Target sequence: MGTTPELSKSISVRLFGMFEIRRNGALLAAADIGGCKPRHILEVLLLNLGSPVSKSRIIEILWGSSAGGGTTATLESYVCGIRRVIQPGDTRNGPLRTANGGYVLDPSLVDLDLWTFRRLVRDAGQADPRDAYAMLTEALRLSADPLLGSELASDWADEARTRLSAERVEAQVLAAETAVLLNRPTESVFWAQSAVACDPLNERAWTVLVTGYELSGLPAEGLSAYARCRRIFDRDLGCAPGPALQAAHLRLLRRRAEADVELTEALAALLYLGESMKGTRHGQEPGADPVFTRENAGRILDSFLQRARAAV

Starting binder sequence: DEDKKESFEELVSVFKELLEITKKSGNKEKYDIMIEIIFAIVEMFKDDIDDEEFKKFARDFYKKYEARL

A model of the two together, with the target as the first chain:
Amino acid sequence: MGTTPELSKSISVRLFGMFEIRRNGALLAAADIGGCKPRHILEVLLLNLGSPVSKSRIIEILWGSSAGGGTTATLESYVCGIRRVIQPGDTRNGPLRTANGGYVLDPSLVDLDLWTFRRLVRDAGQADPRDAYAMLTEALRLSADPLLGSELASDWADEARTRLSAERVEAQVLAAETAVLLNRPTESVFWAQSAVACDPLNERAWTVLVTGYELSGLPAEGLSAYARCRRIFDRDLGCAPGPALQAAHLRLLRRRAEADVELTEALAALLYLGESMKGTRHGQEPGADPVFTRENAGRILDSFLQRARAAV
Amino acid sequence: DEDKKESFEELVSVFKELLEITKKSGNKEKYDIMIEIIFAIVEMFKDDIDDEEFKKFARDFYKKYEARL
């Protein structure tokens, strides 16, 4: 049942990679559509699928300062030609409609890969982890080629690609987080690495990358990833990584120190002293006297230092 | 206040002593781990501590050990 094509759609369009359009399953040749301008008009309407785009807005996007007194008639002529190709014999009730002083593509009649991508990501948020992971990885496979790949030199296409890039990063982060839930930390690392490569300021992506390394039993790689994140956040944001990422960092350090009692004790004592010097212990058990607590940590550190000196 | 200033000066002194002792041990792995521990502690409290000696230590420490991290 999952392999049945969507039978109610009159056209099927691919925007990921090179532009491709099918009518009732049959591929429409580039010559049939009429070249660059008709393709651009369709792409603008598809990016706004279901929402009317005014004639003046389409002209602004695709003609800009080149627009003149005849540009509206030129647009109308292109739309007429498009209708003859995508909805022959049905110019008023096909997928391309006139509305609100402009044009709209009817989402009930159009199968669009960009909308499929967005639906998969949205539906993954409502699914159990196994189904969510399948939906997210399918969405990421579907969107592997650049959005509007036929339009690499166009400013209006660049904006759409930037927006999609943020959506893909979110999907990659969700896939990495879901892989953790499924106890697949190697796959989690893969998706998290992809996400930080695209958006190195995404703290969720770094958090799941470090967590993935921790769960993979690779604490040195996790510490290296944390160090990269810290450098980037300091340079570009002027801040340290947030609490979740710092907590993951400490877990990795405990793993690195666990075979050495002195390192383990030093870490615990320094954490305790540092928290005492802040004046409060958020989320800690009540009852610790800050003065008493500082004295206890100081004694632990003094004992450690005395043992270390004696061993020399 | 004066009690807190003395406490920060003691913490900085402990950091320096721990670094020296682990360096003298000759165990490179132990020294590297100690550097990372101190880095984590400094990072955790850097923006919350308003002591000038602590801030100076943090800057000097980052500059000296940045390449190791």

The target was a response regulator receiver and SARP domain protein, and the binder was a 69-residue helical minibinder. The mostly helical site had a nonpolar middle, including target L263, L267, L270, L271, M277, F304 and L305, bordered by charged residues such as R230, R256, K278, R294 and R309. Binder helix 1 lay against target L270, M277 and the stretch from R294 to R309, while helix 2 reached residues mainly between Y226 and K278. All structures and binding outcomes described here were computed, not measured.

## Trial 1: I33E

I33E put a carboxylate in place of a helix 2 isoleucine that rested against target R256 and L263. The variant came out far behind in the prediction, and the starting design remained the baseline. No reliable binding pose emerged. Although R256 offered an opposite charge, glutamate was probably a poor substitute for a hydrocarbon side chain beside L263.

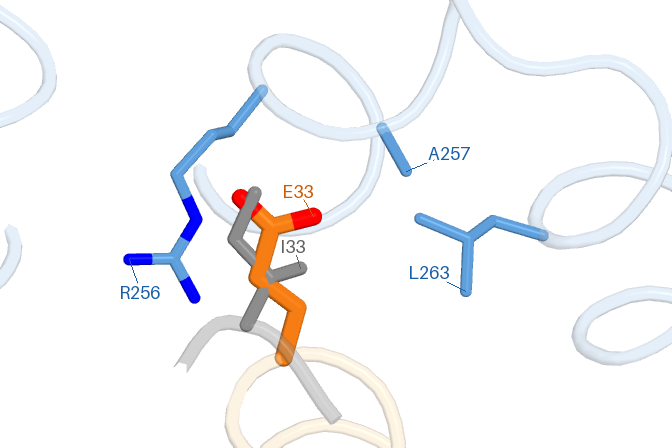
I33E, with the old side chain in gray, the new one in orange, and target R256, A257 and L263 in blue. Each close-up shows one of several predicted models, with close polar atoms joined by dashes; only those that persist from model to model count as bonds in the text.

## Trial 2: F8Y/I37A

This trial added a hydroxyl to binder F8, which touched target M277, and shortened binder I37, which met target L263 and L267. The pair was predicted to impair binding severely and was dropped. The binder could not be placed with confidence. Alanine may have left a cavity against the leucines, but the tyrosine could also have contributed.

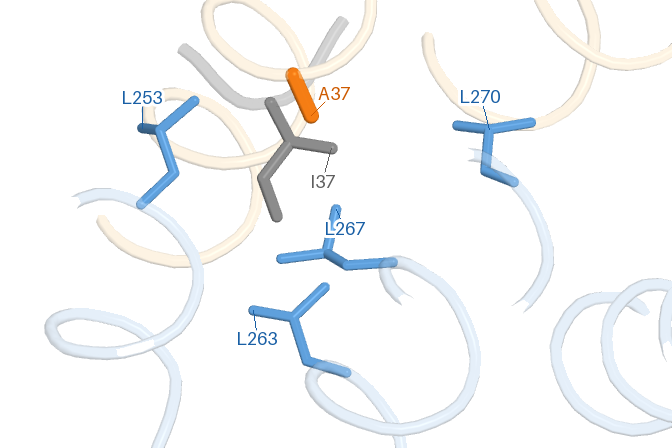
I37A among target L253, L263, L267 and L270.

## Trial 3: I21F/A40Q

Two binder residues were enlarged: I21, on helix 1 against target A308, and A40, on helix 2 just within reach of target H249, L250 and L253. The result was inferior to the baseline by the score. F21 still met A308, and Q40 lay against L253 and hydrogen-bonded to H249, while binder E43 lost its packing against target Y226. The added contacts did not explain the decline, and neither change was tested alone.

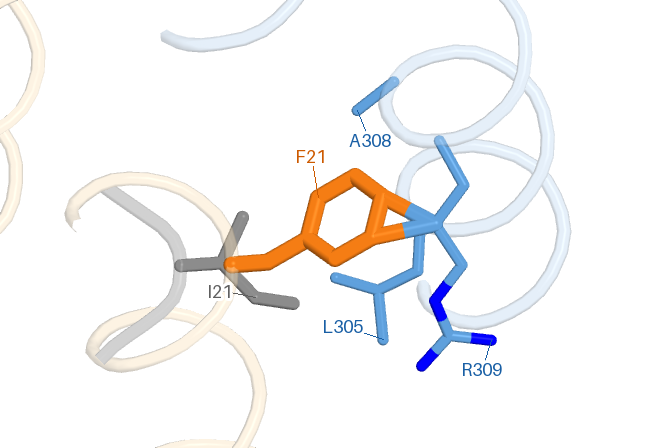
I21F beside target L305, A308 and R309.

## Trial 4: E43M/L69F

Binder E43, on helix 2, hydrogen-bonded to target Y226, formed a salt bridge with R230 and touched A240. The binder's terminal L69 made a backbone hydrogen bond to target R231. With methionine and phenylalanine in their places, the design was expected to be a much weaker binder and was discarded. It gave no dependable pose, so the contacts could not show which change was responsible.

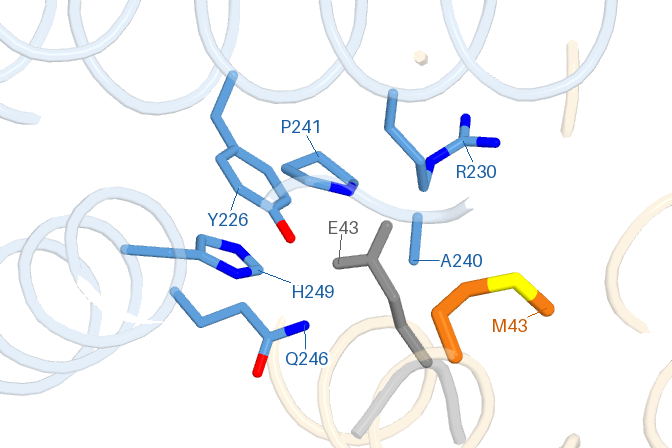
E43M with nearby target residues, including Y226, R230 and A240.

## Trial 5: F45L

Binder F45, late in helix 2, lay across target G274, E275 and K278. Changing it to leucine was predicted to improve binding, and F45L entered the baseline. L45 kept the G274 and K278 contacts, and binder M44 gained target G274 while leaving L250. Packing also lapsed between binder S7 and target M277, and between binder E43 and target R230. Glycine leaves a helix backbone exposed, and the smaller leucine may have let the binder settle closer to that surface.

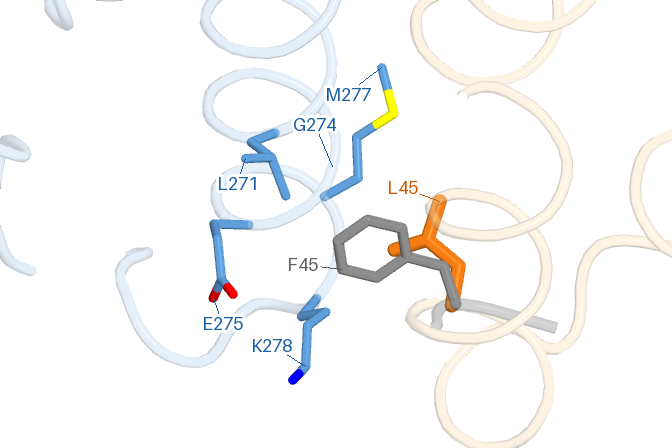
F45L facing target G274, E275, M277 and K278.

## Trial 6: S7E/I38A

Binder S7, a helix 1 hydrogen-bond partner of target R294, became glutamate, and I38, which grazed target L270 from helix 2, became alanine. This design came out behind the baseline in the prediction. E7 leaned on R294 without forming a salt bridge, A38 had no consistent target contact, and binder L18 lost target L270. Binder I37 and L45 gained target L253 and M277, respectively. The missing hydrogen bond or looser packing around L270 may have outweighed those gains.

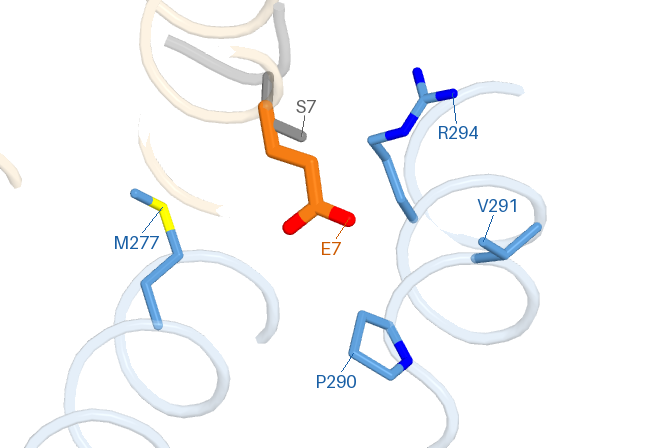
S7E near target M277, P290, V291 and R294.

## Trial 7: F39V/I41L

Both changes fell on binder helix 2, where F39 rested on target R230 and I41 on target L270 and L271. The variant was far inferior by the score and was not kept. V39 scarcely reached R230, whereas L41 retained both leucine partners. Removing the aromatic ring from the arginine was a plausible cause, although leucine's different branching might also have fitted poorly.

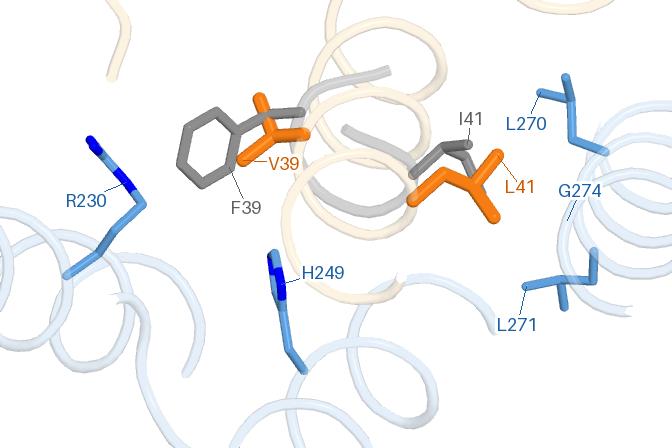
F39V/I41L with target R230, H249, L270 and L271.

## Trial 8: E17M/M44Q

E17M removed a helix 1 acid that touched target L305 and paired with R309, and M44Q placed an amide where methionine met target G274 and E275. The prediction was essentially level with the baseline, which was retained. M17 contacted both L305 and R309, while Q44 only brushed its surroundings. Binder E66 also came near the like-charged target D234. Neither the salt bridge nor the methionine packing appeared essential, unless opposing effects cancelled.

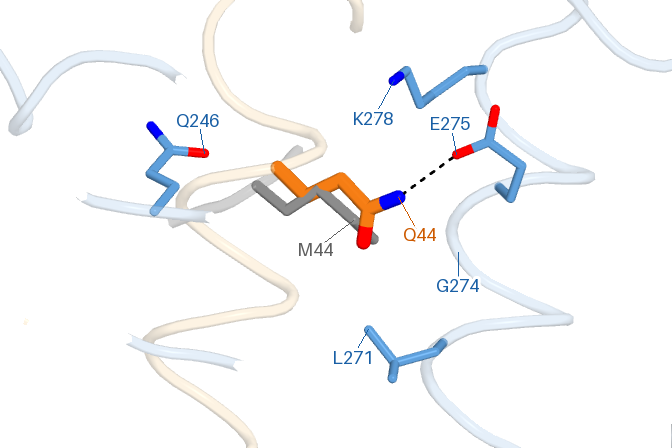
M44Q near target Q246, L271, G274, E275 and K278.

## Trial 9: F15Y/E17D

On binder helix 1, F15, which touched target L270, gained a hydroxyl, and E17, the partner of target L305 and R309, was shortened. Predicted binding was about the same, so the baseline stood. D17 preserved both interactions, but Y15 made no stable target contact, and binder L18 lost target L270 and F304. New contacts near the binder's N terminus, including a salt bridge from D3 to target R294, may have compensated.

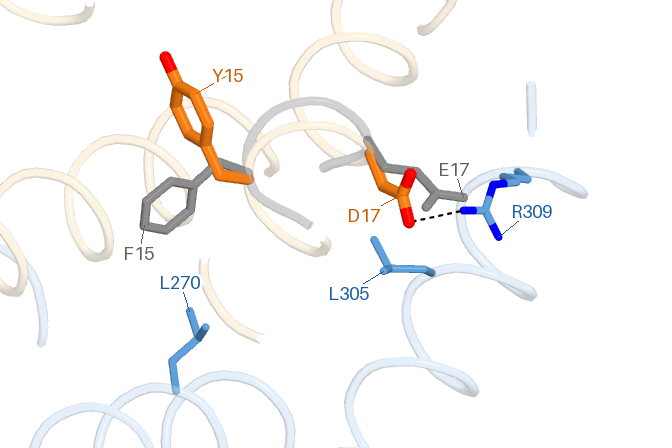
F15Y/E17D alongside target L270, L305 and R309.

## Trial 10: E17Q/I33K

This trial neutralized binder E17, opposite target L305 and R309, and placed a positive charge at binder I33, against target R256 and L263. A far weaker binder was expected, and neither change was kept. The modelled pose was too uncertain to interpret. Because position 17 had tolerated losing its charge in trial 8, lysine was the likelier cause. Together with I33E, this suggested that position 33 needed a nonpolar side chain.

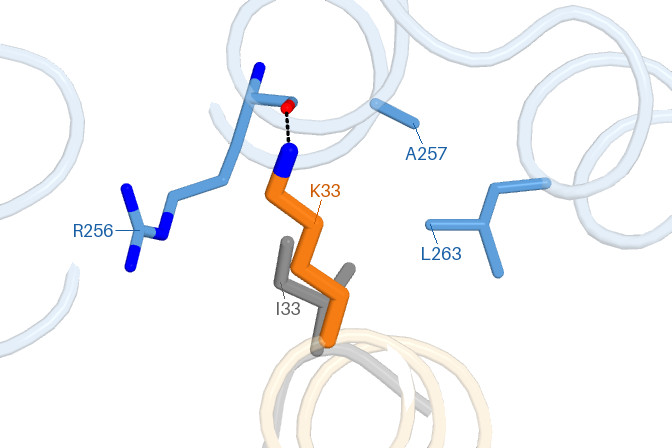
I33K beside target R256, A257 and L263.

## Trial 11: E36D/I37H

In the baseline, the helix 2 neighbours E36 and I37 touched target L253 and L267, respectively. Changing them to aspartate and histidine was predicted to impair binding, and the baseline held. D36 formed a salt bridge with target R256, and H37 hydrogen-bonded to the L253 backbone amid target A257, L267 and L271. However, binder I33 lost target L263, and binder M34 lost target F304. A polar ring among leucines may have been costly to bury and disturbed nearby packing, though its effect was not isolated.

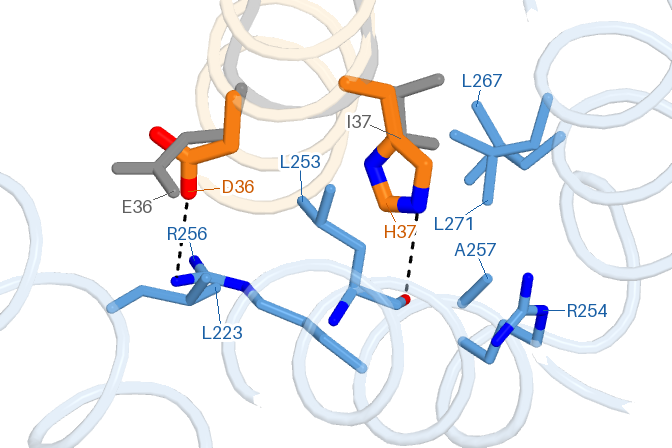
E36D/I37H with target L253, R256, A257, L267 and L271.

## Trial 12: I41V/E43L

Binder I41, against target L270 and L271, was trimmed to valine. Binder E43, which hydrogen-bonded to target Y226 and touched A240, became leucine. The pair came out ahead in the prediction and joined F45L in the baseline. V41 kept L270, and L43 met target A240 and Q246. Binder I37 gained target L253 and L270, although the salt bridge from binder D48 to target K278 was among the contacts lost. Helix 2 may have seated better, through either change or both. The result also suggested that losing glutamate did not by itself explain trial 4.

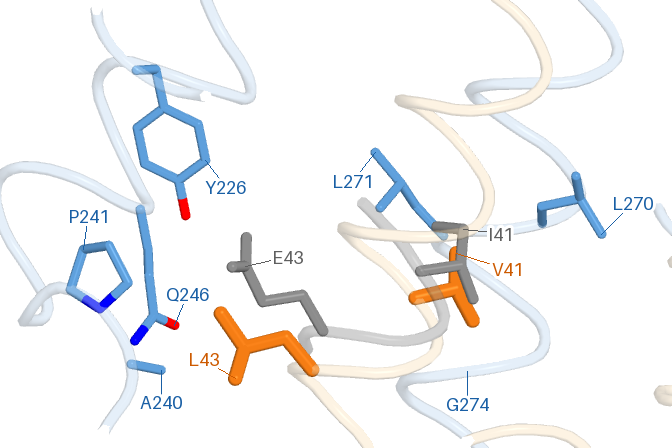
I41V/E43L with target Y226, A240, Q246, L270 and L271.

## Trial 13: E10N/A40H

E10N removed a helix 1 acid that paired with target R294, and A40H enlarged the helix 2 alanine that lightly touched target H249, L250 and L253. Superior by the score, this design became the baseline. N10 had no persistent target contact, while H40 nestled against target Q246, H249, L250 and L253 and hydrogen-bonded to H249. Filling this partly polar recess was a plausible source of the gain, but E10N could have contributed. Glutamine had also bonded to H249 in trial 3, so the ring's fit may have mattered more than that bond.

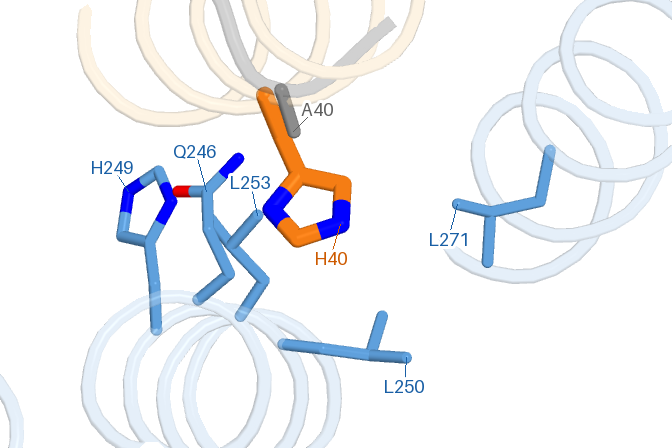
A40H among target Q246, H249, L250 and L253.

## Trial 14: V14L/I21A

On binder helix 1, V14, marginally in contact with target L270 and L301, was enlarged, and I21, against target A308, was shortened. The prediction hardly moved, and the baseline was kept. L14 engaged L301, A21 only skimmed the target, and binder T22 gained target F304. Packing gained in one place may have balanced packing lost in another.

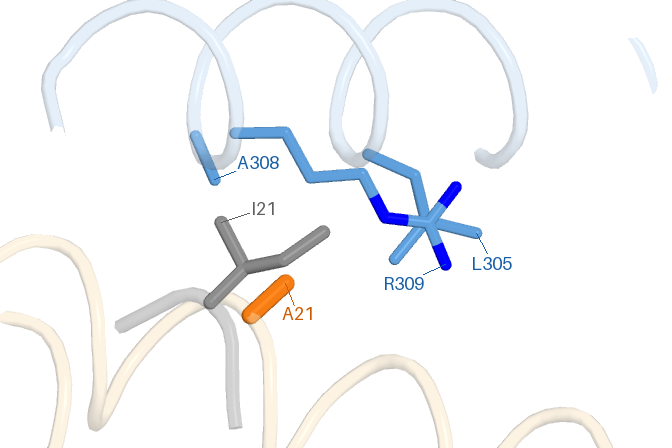
I21A opposite target L305, A308 and R309.

## The resulting design

The best design overall came from trial 13 and carried E10N/A40H/I41V/E43L/F45L. It was expected to be a much stronger binder than the starting design, and its interface was modelled with confidence.

Final binder sequence: DEDKKESFENLVSVFKELLEITKKSGNKEKYDIMIEIIFHVVLMLKDDIDDEEFKKFARDFYKKYEARL

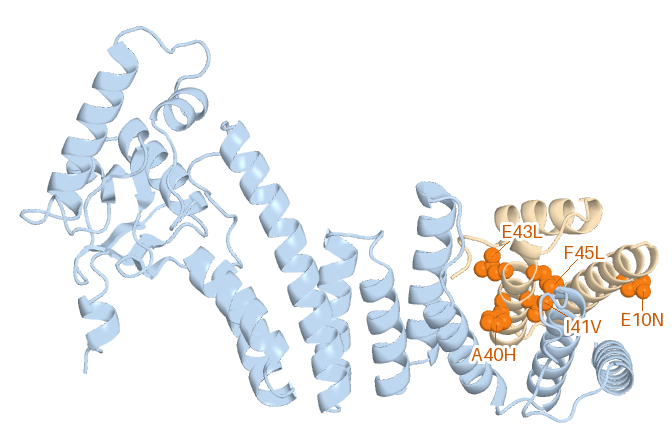
The whole final complex, with the target in pale blue, the binder in pale orange and the side chains that differ from the start as orange spheres.

The predictions favored an interface carried largely by binder helix 2, with nonpolar I33 and I37 against target L253, L263 and L267, and aromatic F39 against target R230. Leucine was preferred to phenylalanine at binder position 45, beside target G274, and this was the only gain isolated to one change. Histidine at 40, facing target H249, and the aliphatic V41 and L43 were favored as parts of paired changes. Binder helix 1 added nonpolar contacts through F8, L11, F15, L18 and I21, and tolerated some variation at 14, 15, 17 and 21, as did helix 2 at 44.

The predictions argued against charge at binder position 33 and, less directly, against alanine or histidine at 37 and the F39V/I41L and E43M/L69F combinations. Close packing along the target's leucine-rich middle appeared to matter more than the peripheral salt bridges from binder positions 10 and 17.